The binder covered a sheet of strands and the neighbouring loops on EthD, the ethyl tert-butyl ether degradation protein from Mycolicibacterium. This surface mixed aliphatic and aromatic side chains with polar groups and exposed backbone. Every structure and outcome described here was computed, and none was measured.

Target sequence: MTMMLVHYVGTTDDRFDRGYYVTHHLPMVERAWRPHGLRSAQAYFATDSGEADGVIAICLCHFEDRDAMMRALSAPETSAVMDDVARFTGITPVRTVMARAGETPTAT

Starting binder, 87 residues: DSVISFLRNSYRWAKQINQMEDPETRRDLQLALLYILGQIPGLSEEQKKLARQIIELFGNPDAVKEIKEEFPPDSQITKVLKELVKN

In silico complex, binder last:
């Protein structure tokens, strides 16, 4: 299993519509990428301290393998996923491939 | 300093992650945070101390060791990770 990390860096002044992200954007991601081996997309949010700049949201996308992730990123449906970002934030997401997640040789 | 603010934010994330009860979720998010920290191109000595405190909260030496092999050898977070493993 290969994990893609998506994270958003901002401040309390940056718009990030958490409700839209969870109820509209992530379901769109699931519909677009599940045919290409996406197993889950899970969102995590910073506590609302309002005191510091930094990571405000993280999404972990689990794919069957690296080839599945590459197919998903190249899929025709992916442009709609990317275009939808403007609906919930003005922050450009940072995407990172995490080659280590779930790739241990053992079954655990 | 915007790097210090980012690292303080990351420290709060590390505490939040460590409180998660699902060990697989906790592990995945710890790895994610290390990947995020590894994208910082340079750290002062003060910043390295804070980065070390974040990593020490994780309590997962296997994740730290495995991530060190994936990061560029010249990155500042890779240098901090190497020092913590030697500790």
């Amino acid at each position: 299993m290969t994990m893609m990390l998506v994270h958003y860096v901002g401040t309390t002044d940056d718009r990030f519509d958490r409700g839209y992200y969870v109820t509209h954007h992530l379901p769109m991601v699931e519909r677009a990428w599940r045919p290409h081996g996406l197993r889950s997309a899970q969102a995590y949010f910073a506590t609302d301290s309002g005191e510091a700049d930094g990571v405000i949201a993280i999404c972990l996308c689990h794919f069957e393998d690296r080839d599945a992730m590459m197919r998903a990123l190249s899929a025709p449906e992916t442009s709609a996923v990317m275009d939808d970002v403007a609906r919930f934030t003005g922050i450009t997401p940072v995407r990172t491939v995490m080659a280590r997640a779930g790739e241990t040789p053992t079954a655990t | 300093d915007s790097v210090i603010s980012f690292l303080r934010n990351s420290y709060r994330w590390a505490k939040q992650i460590n409180q998660m009860e699902d060990p697989e979720t906790r592990r995945d998010l710890q790895l994610a945070l290390l990947y995020i920290l590894g994208q910082i191109p340079g750290l002062s000595e003060e910043q390295k101390k804070l980065a070390r405190q974040i990593i020490e909260l994780f309590g997962n030496p296997d994740a730290v060791k495995e991530i060190k092999e994936e990061f560029p050898p010249d990155s500042q977070i890779t240098k901090v990770l190497k020092e913590l493993v030697k500790n």

Helix 1 of this minibinder lay against target Y44 to T47, G54 and V55. Helix 2 crossed target M3, L5, H7, I58, L60, T96 and M98, and helix 4 reached target R100. Each step mutated the best design so far, which at first was the starting binder.

## Step 1: position 70

The first mutation was E to D at position 70, in helix 4, where the glutamate grazed target A99 and R100. Predicted binding was unchanged, and the mutation was dropped. The aspartate formed a salt bridge with target R100, but such a pair may gain little over leaving both charges in water.

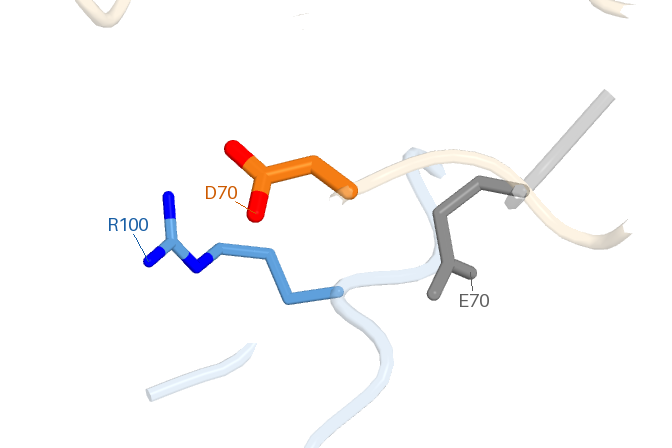
E to D at position 70 beside target R100, with the old side chain gray, the new one orange and target residues blue. Only one of the repeated predictions is pictured each time, with dashes for its possible hydrogen bonds; the text counts only contacts that most of the models share.

## Step 2: positions 27 and 66

R to M at position 27, in helix 2, came with E to D at position 66, in helix 4. The arginine had brushed target R100, and the glutamate had formed a salt bridge with it. The variant ranked about the same and was set aside. Neither new residue held a contact with the target, suggesting that the bridge was dispensable.

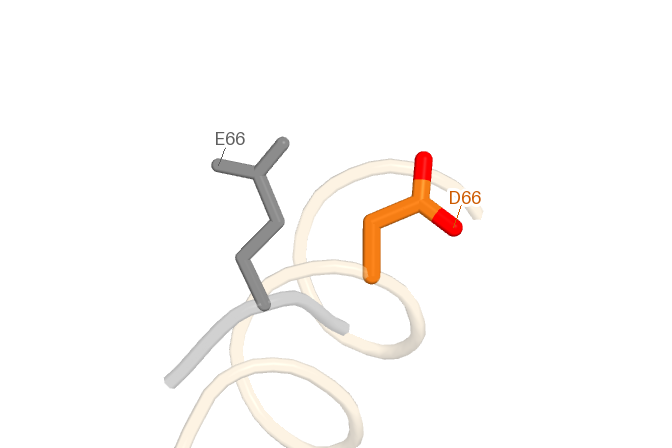
E to D at position 66, with no target residue near enough to draw.

## Step 3: positions 29 and 70

L to K at position 29 was paired with E to M at position 70. The leucine, in helix 2, had rested on target Y44 and L60, while the glutamate skimmed target A99 and R100. This design ranked far worse and was discarded. It could not be placed reliably on the target. Putting a charge into a hydrophobic contact was the likely cause, although neither mutation was tried alone.

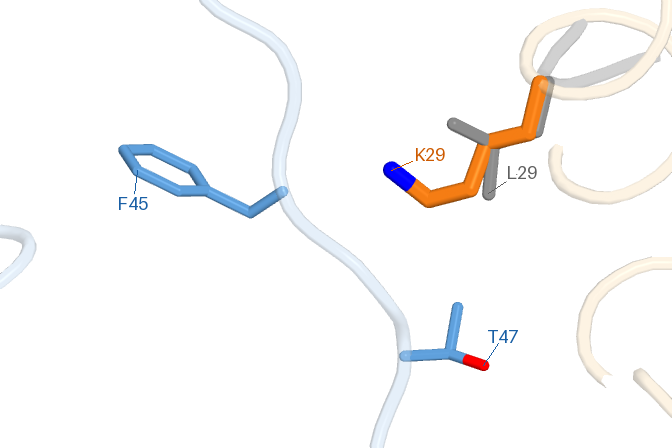
L to K at position 29, with target F45 and T47 and the old binder overlaid on the new pose.

## Step 4: positions 6 and 28

This step combined F to I at position 6, in helix 1, with D to N at position 28, in helix 2. The phenylalanine had covered target V9, G54 and V55, and the aspartate had touched target M3 and hydrogen-bonded to target H62. Predicted binding was weaker, so neither was kept. The isoleucine made no lasting contact, and the asparagine retained only target M3. The losses may have added up, but their shares could not be separated.

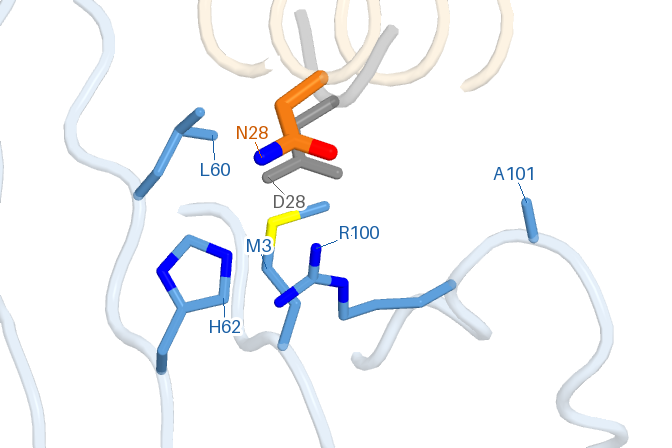
D to N at position 28, near target M3, L60 and H62.

## Step 5: position 9

N to H at position 9 replaced a helix 1 residue that lay against target G54 and V55 and hydrogen-bonded to the latter's backbone. The ranking held level, and the asparagine stayed. Histidine met the same residues without the hydrogen bond, so that bond probably contributed little.

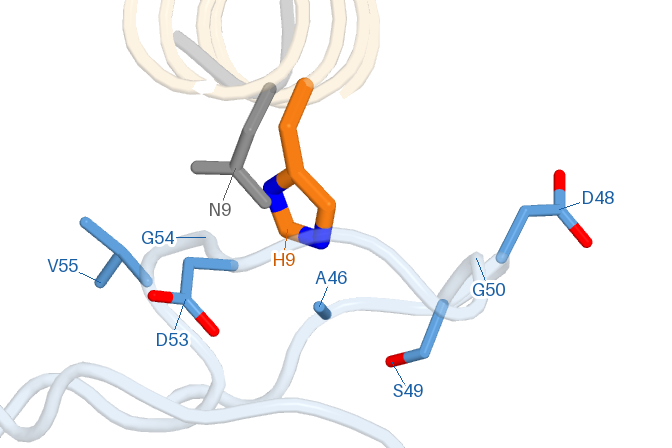
N to H at position 9, near target D53, G54 and V55.

## Step 6: position 16

Further along helix 1 came Q to H at position 16. The glutamine had touched target T47 and hydrogen-bonded to the backbone of target F45. With predicted binding unchanged, the mutation was left behind. Histidine had no stable partner, while binder E70 gained a backbone hydrogen bond to target A101. Either the lost contacts were minor or the new one offset them.

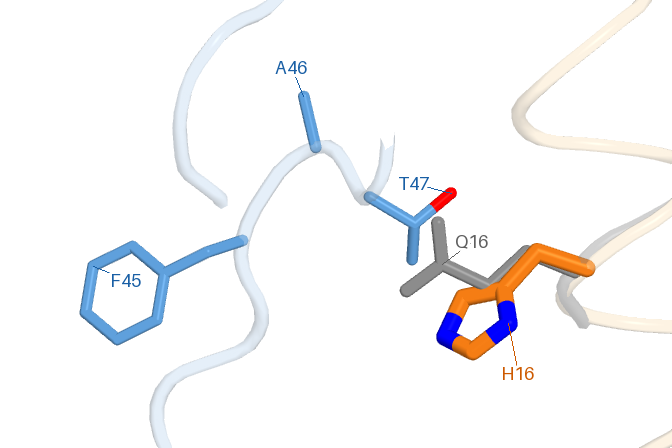
Q to H at position 16, beside target F45, A46 and T47.

## Step 7: position 25

T to M at position 25 lengthened a helix 2 side chain that leaned on target Y44. It ranked no better or worse and was not retained. Methionine met the same tyrosine, and its extra length apparently found nothing more to cover.

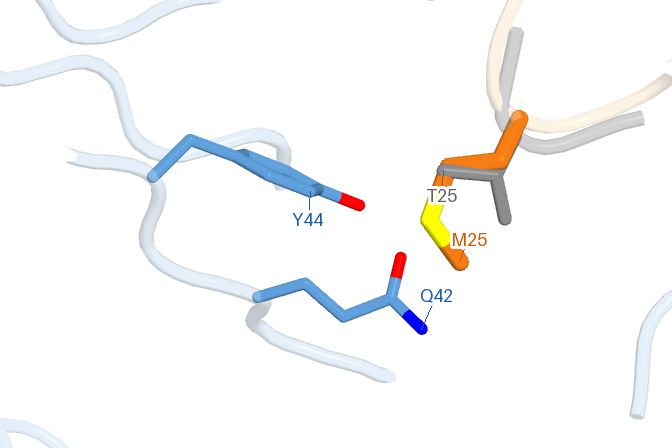
T to M at position 25, with target Q42 and Y44.

## Step 8: positions 27 and 32

Helix 2 received R to Y at position 27 and A to R at position 32. The arginine had only just reached target R100, whereas the alanine sat against target L5 and M98. Predicted binding was greatly reduced, and the pair was rejected. No dependable pose emerged. A long, charged side chain probably could not fit the alanine's hydrophobic niche, though the tyrosine may also have played a part.

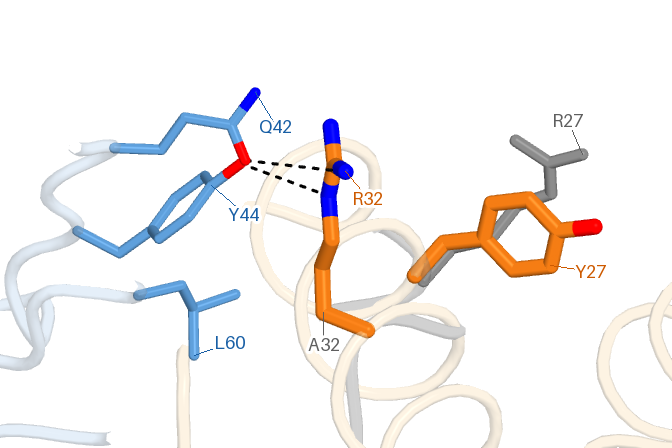
A to R at position 32 and R to Y at position 27, with target Q42, Y44 and L60 and the old binder overlaid on the new pose.

## Step 9: position 6

F to Q at position 6 exchanged the ring lying on target V9, G54 and V55 for a polar amide. The design ranked about the same, leaving phenylalanine in place. Glutamine only grazed target D53 and G54, while binder S5 settled against target D53. The ring thus seemed replaceable, and its loss alone was unlikely to explain step 4.

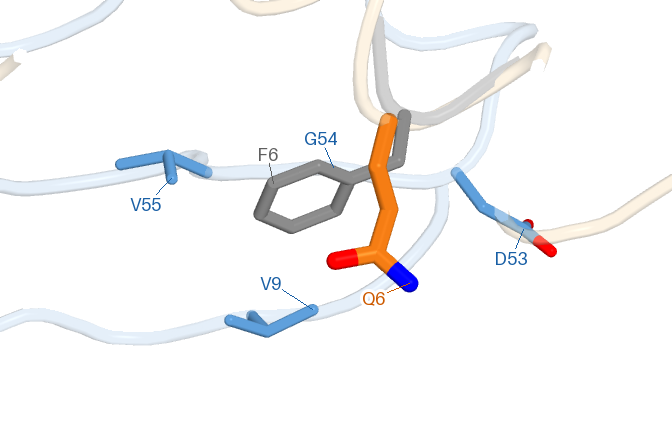
F to Q at position 6, with target V9, D53, G54 and V55.

## Step 10: position 39

Q to H at position 39 altered the helix 2 residue that hydrogen-bonded to target T96. The variant ranked worse and was dropped. Histidine made no persistent contact, binder F6 lost target V9 and V55, and binder A32 lost target M98. The flexible amide may have steadied the whole binder through a bond that the stiffer ring could not reproduce.

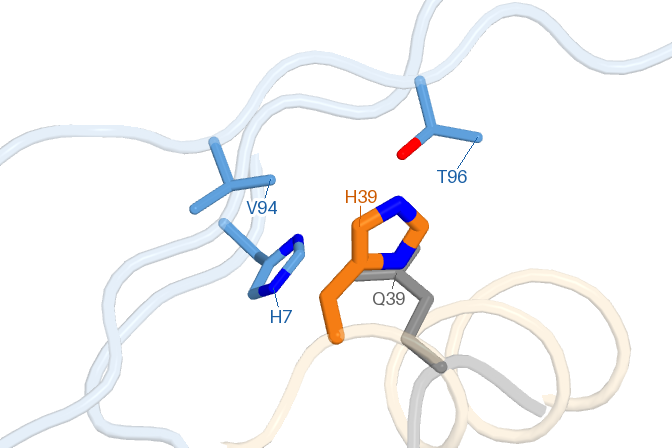
Q to H at position 39, near target H7, V94 and T96.

## Step 11: position 70

E to W at position 70 placed a large aromatic group where glutamate had lightly touched target A99 and R100. Predicted binding stayed level, so it was not adopted. Tryptophan spread over target M3, M98, A99 and R100, and binder E69 gained a backbone hydrogen bond to target A101. The contacts did not explain the lack of benefit.

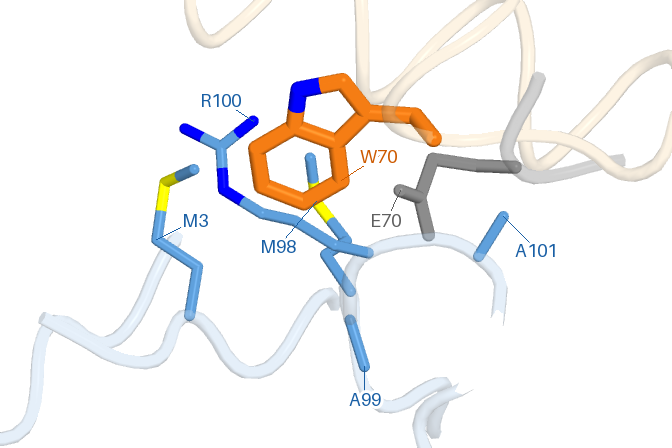
E to W at position 70, with target M3 and M98 to A101.

## Step 12: position 28

D to W at position 28 replaced the aspartate that contacted target M3 and hydrogen-bonded to target H62. There was no clear change in rank, and the aspartate remained. Tryptophan lay across target M1, M3, M98 and R100. Binder E24 gained a salt bridge to target R100, while binder N9 stopped packing against target V55. Added nonpolar contact may have balanced the lost hydrogen bond.

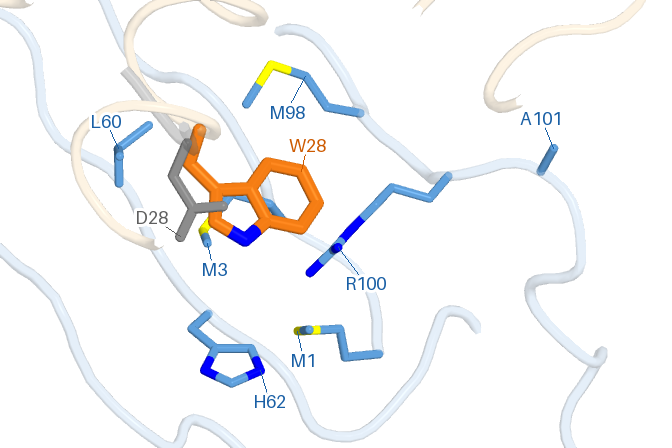
D to W at position 28, among target M1, M3, H62, M98 and R100.

## Step 13: positions 12 and 70

R to Y at position 12, in helix 1, accompanied E to I at position 70. Both old residues had made glancing contacts, the arginine with target S49 and A52 and the glutamate with target A99 and R100. Predicted binding was unchanged, and neither went forward. Tyrosine met target E51 and isoleucine met target R100, charged loop residues that probably offered little hydrophobic surface.

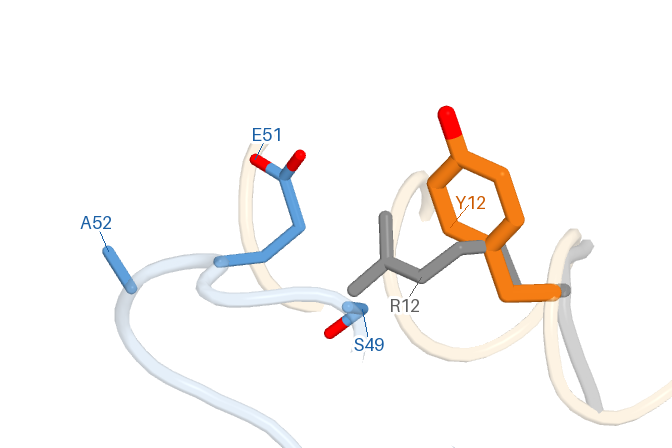
R to Y at position 12, beside target S49, E51 and A52.

## Step 14: position 27

R to E at position 27 reversed a charge that had sat at the edge of target R100. The result ranked alongside the starting binder, which remained the best design so far. Glutamate formed a salt bridge with that arginine, but as in step 1, competition from water may have cancelled the gain.

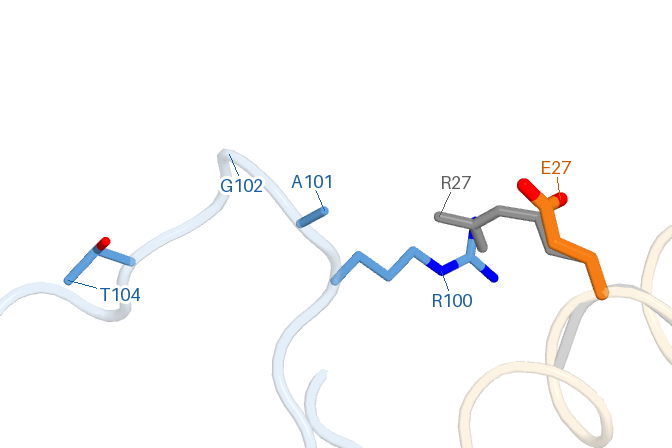
R to E at position 27, with target R100, A101, G102 and T104.

## Step 15: positions 37 and 63

L to I at position 37, in helix 2, was made with A to L at position 63, in helix 4. Neither old residue had consistently touched the target. Predicted binding improved, and this became the best design so far. The new residues also stayed off the target, and binder N9 lost its packing against target V55, so their contacts gave no explanation. One or both mutations may have adjusted how the binder's helices fitted together.

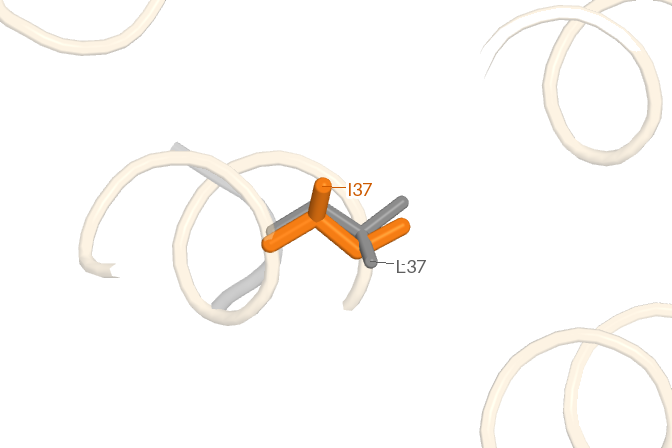
L to I at position 37, with no target residue near enough to draw.

## Step 16: position 70

Next came E to A at position 70. In the best design so far, this glutamate lay against target R100, formed a salt bridge with it and shared a backbone hydrogen bond with target A101. The variant ranked better and was carried forward. Alanine rested on target A99. A small, helix-favoring residue may have seated helix 4 more comfortably, although aspartate, tryptophan and isoleucine had been tried only before the mutations of step 15.

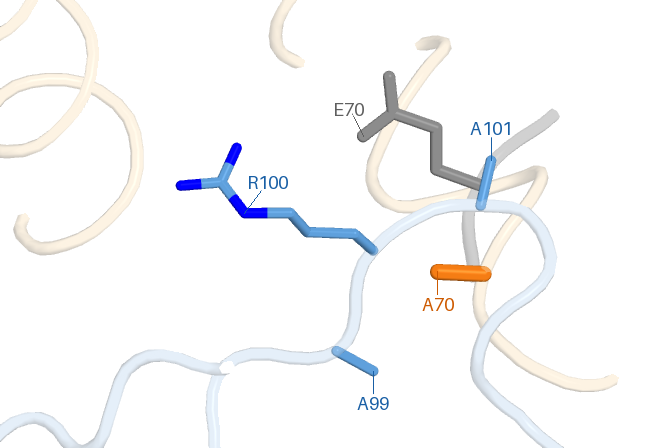
E to A at position 70, with target A99, R100 and A101.

## Step 17: position 2

S to R at position 2 added a charge early in helix 1, where serine had no regular target partner. Predicted binding was much the same, and the serine stayed. The new arginine also lacked a partner, probably lying too far out to matter. Elsewhere, binder R12 gained a salt bridge to target D48 without evident benefit.

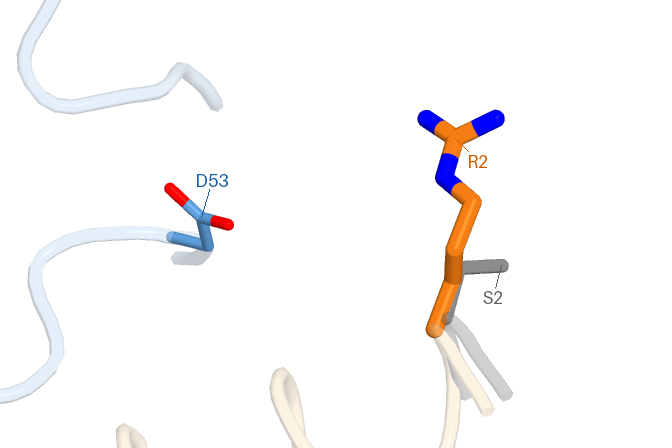
S to R at position 2, with target D53.

## Step 18: position 35

Y to I at position 35 replaced a helix 2 tyrosine that lay on target T96 and M98 and hydrogen-bonded to the backbone of target A99. Predicted binding was stronger, and the mutation was kept. Isoleucine gave up the hydrogen bond but reached target L5 as well as T96 and M98. Target M98 now met binder L31 and E66 instead of binder A32, and binder E66 formed a salt bridge with target R100. The compact, branched side chain probably fitted this hydrophobic patch more closely.

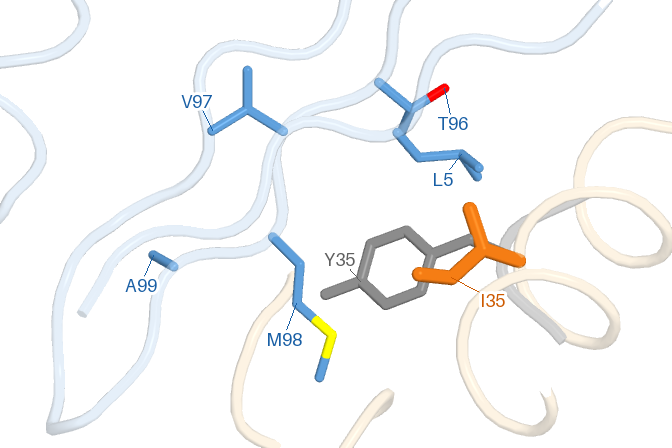
Y to I at position 35, with target L5 and T96 to A99.

## What the predictions favored

The best design overall ranked far better than the start and had a confidently predicted interface. It carried Y to I at position 35, L to I at position 37, A to L at position 63 and E to A at position 70.

Final binder: DSVISFLRNSYRWAKQINQMEDPETRRDLQLALLIIIGQIPGLSEEQKKLARQIIELFGNPDLVKEIKEAFPPDSQITKVLKELVKN

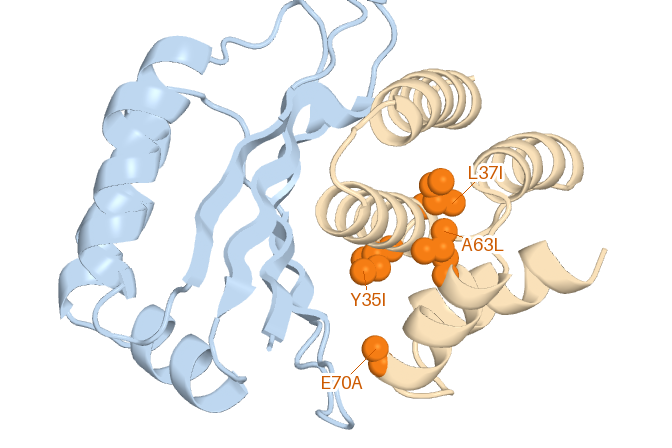
The final complex, with the target pale blue, the binder pale orange and side chains that differ from the start as orange spheres.

The predictions favored a hydrophobic face on helix 2, with binder L29 on target Y44 and L60, a small A32 on target L5, and a branched I35 on target L5, T96 and M98. Binder Q39, hydrogen-bonded to target T96, was preferred to histidine. Binder W13 and I36 both covered target V55 and I58 and looked central, though neither was mutated. Away from the target, binder I37 and L63 were favored as a pair, and with them alanine suited position 70.

Binder positions 6, 9, 16, 25, 27 and 28 each tolerated a lone substitution, but extra bulk or salt bridges around target R100 brought no predicted gain by themselves. Isoleucine at position 6 together with asparagine at position 28 was disfavored. The clearest thing to avoid, though inferred from paired mutations, was a long, positively charged side chain at binder position 29 or 32, against the target's hydrophobic sheet.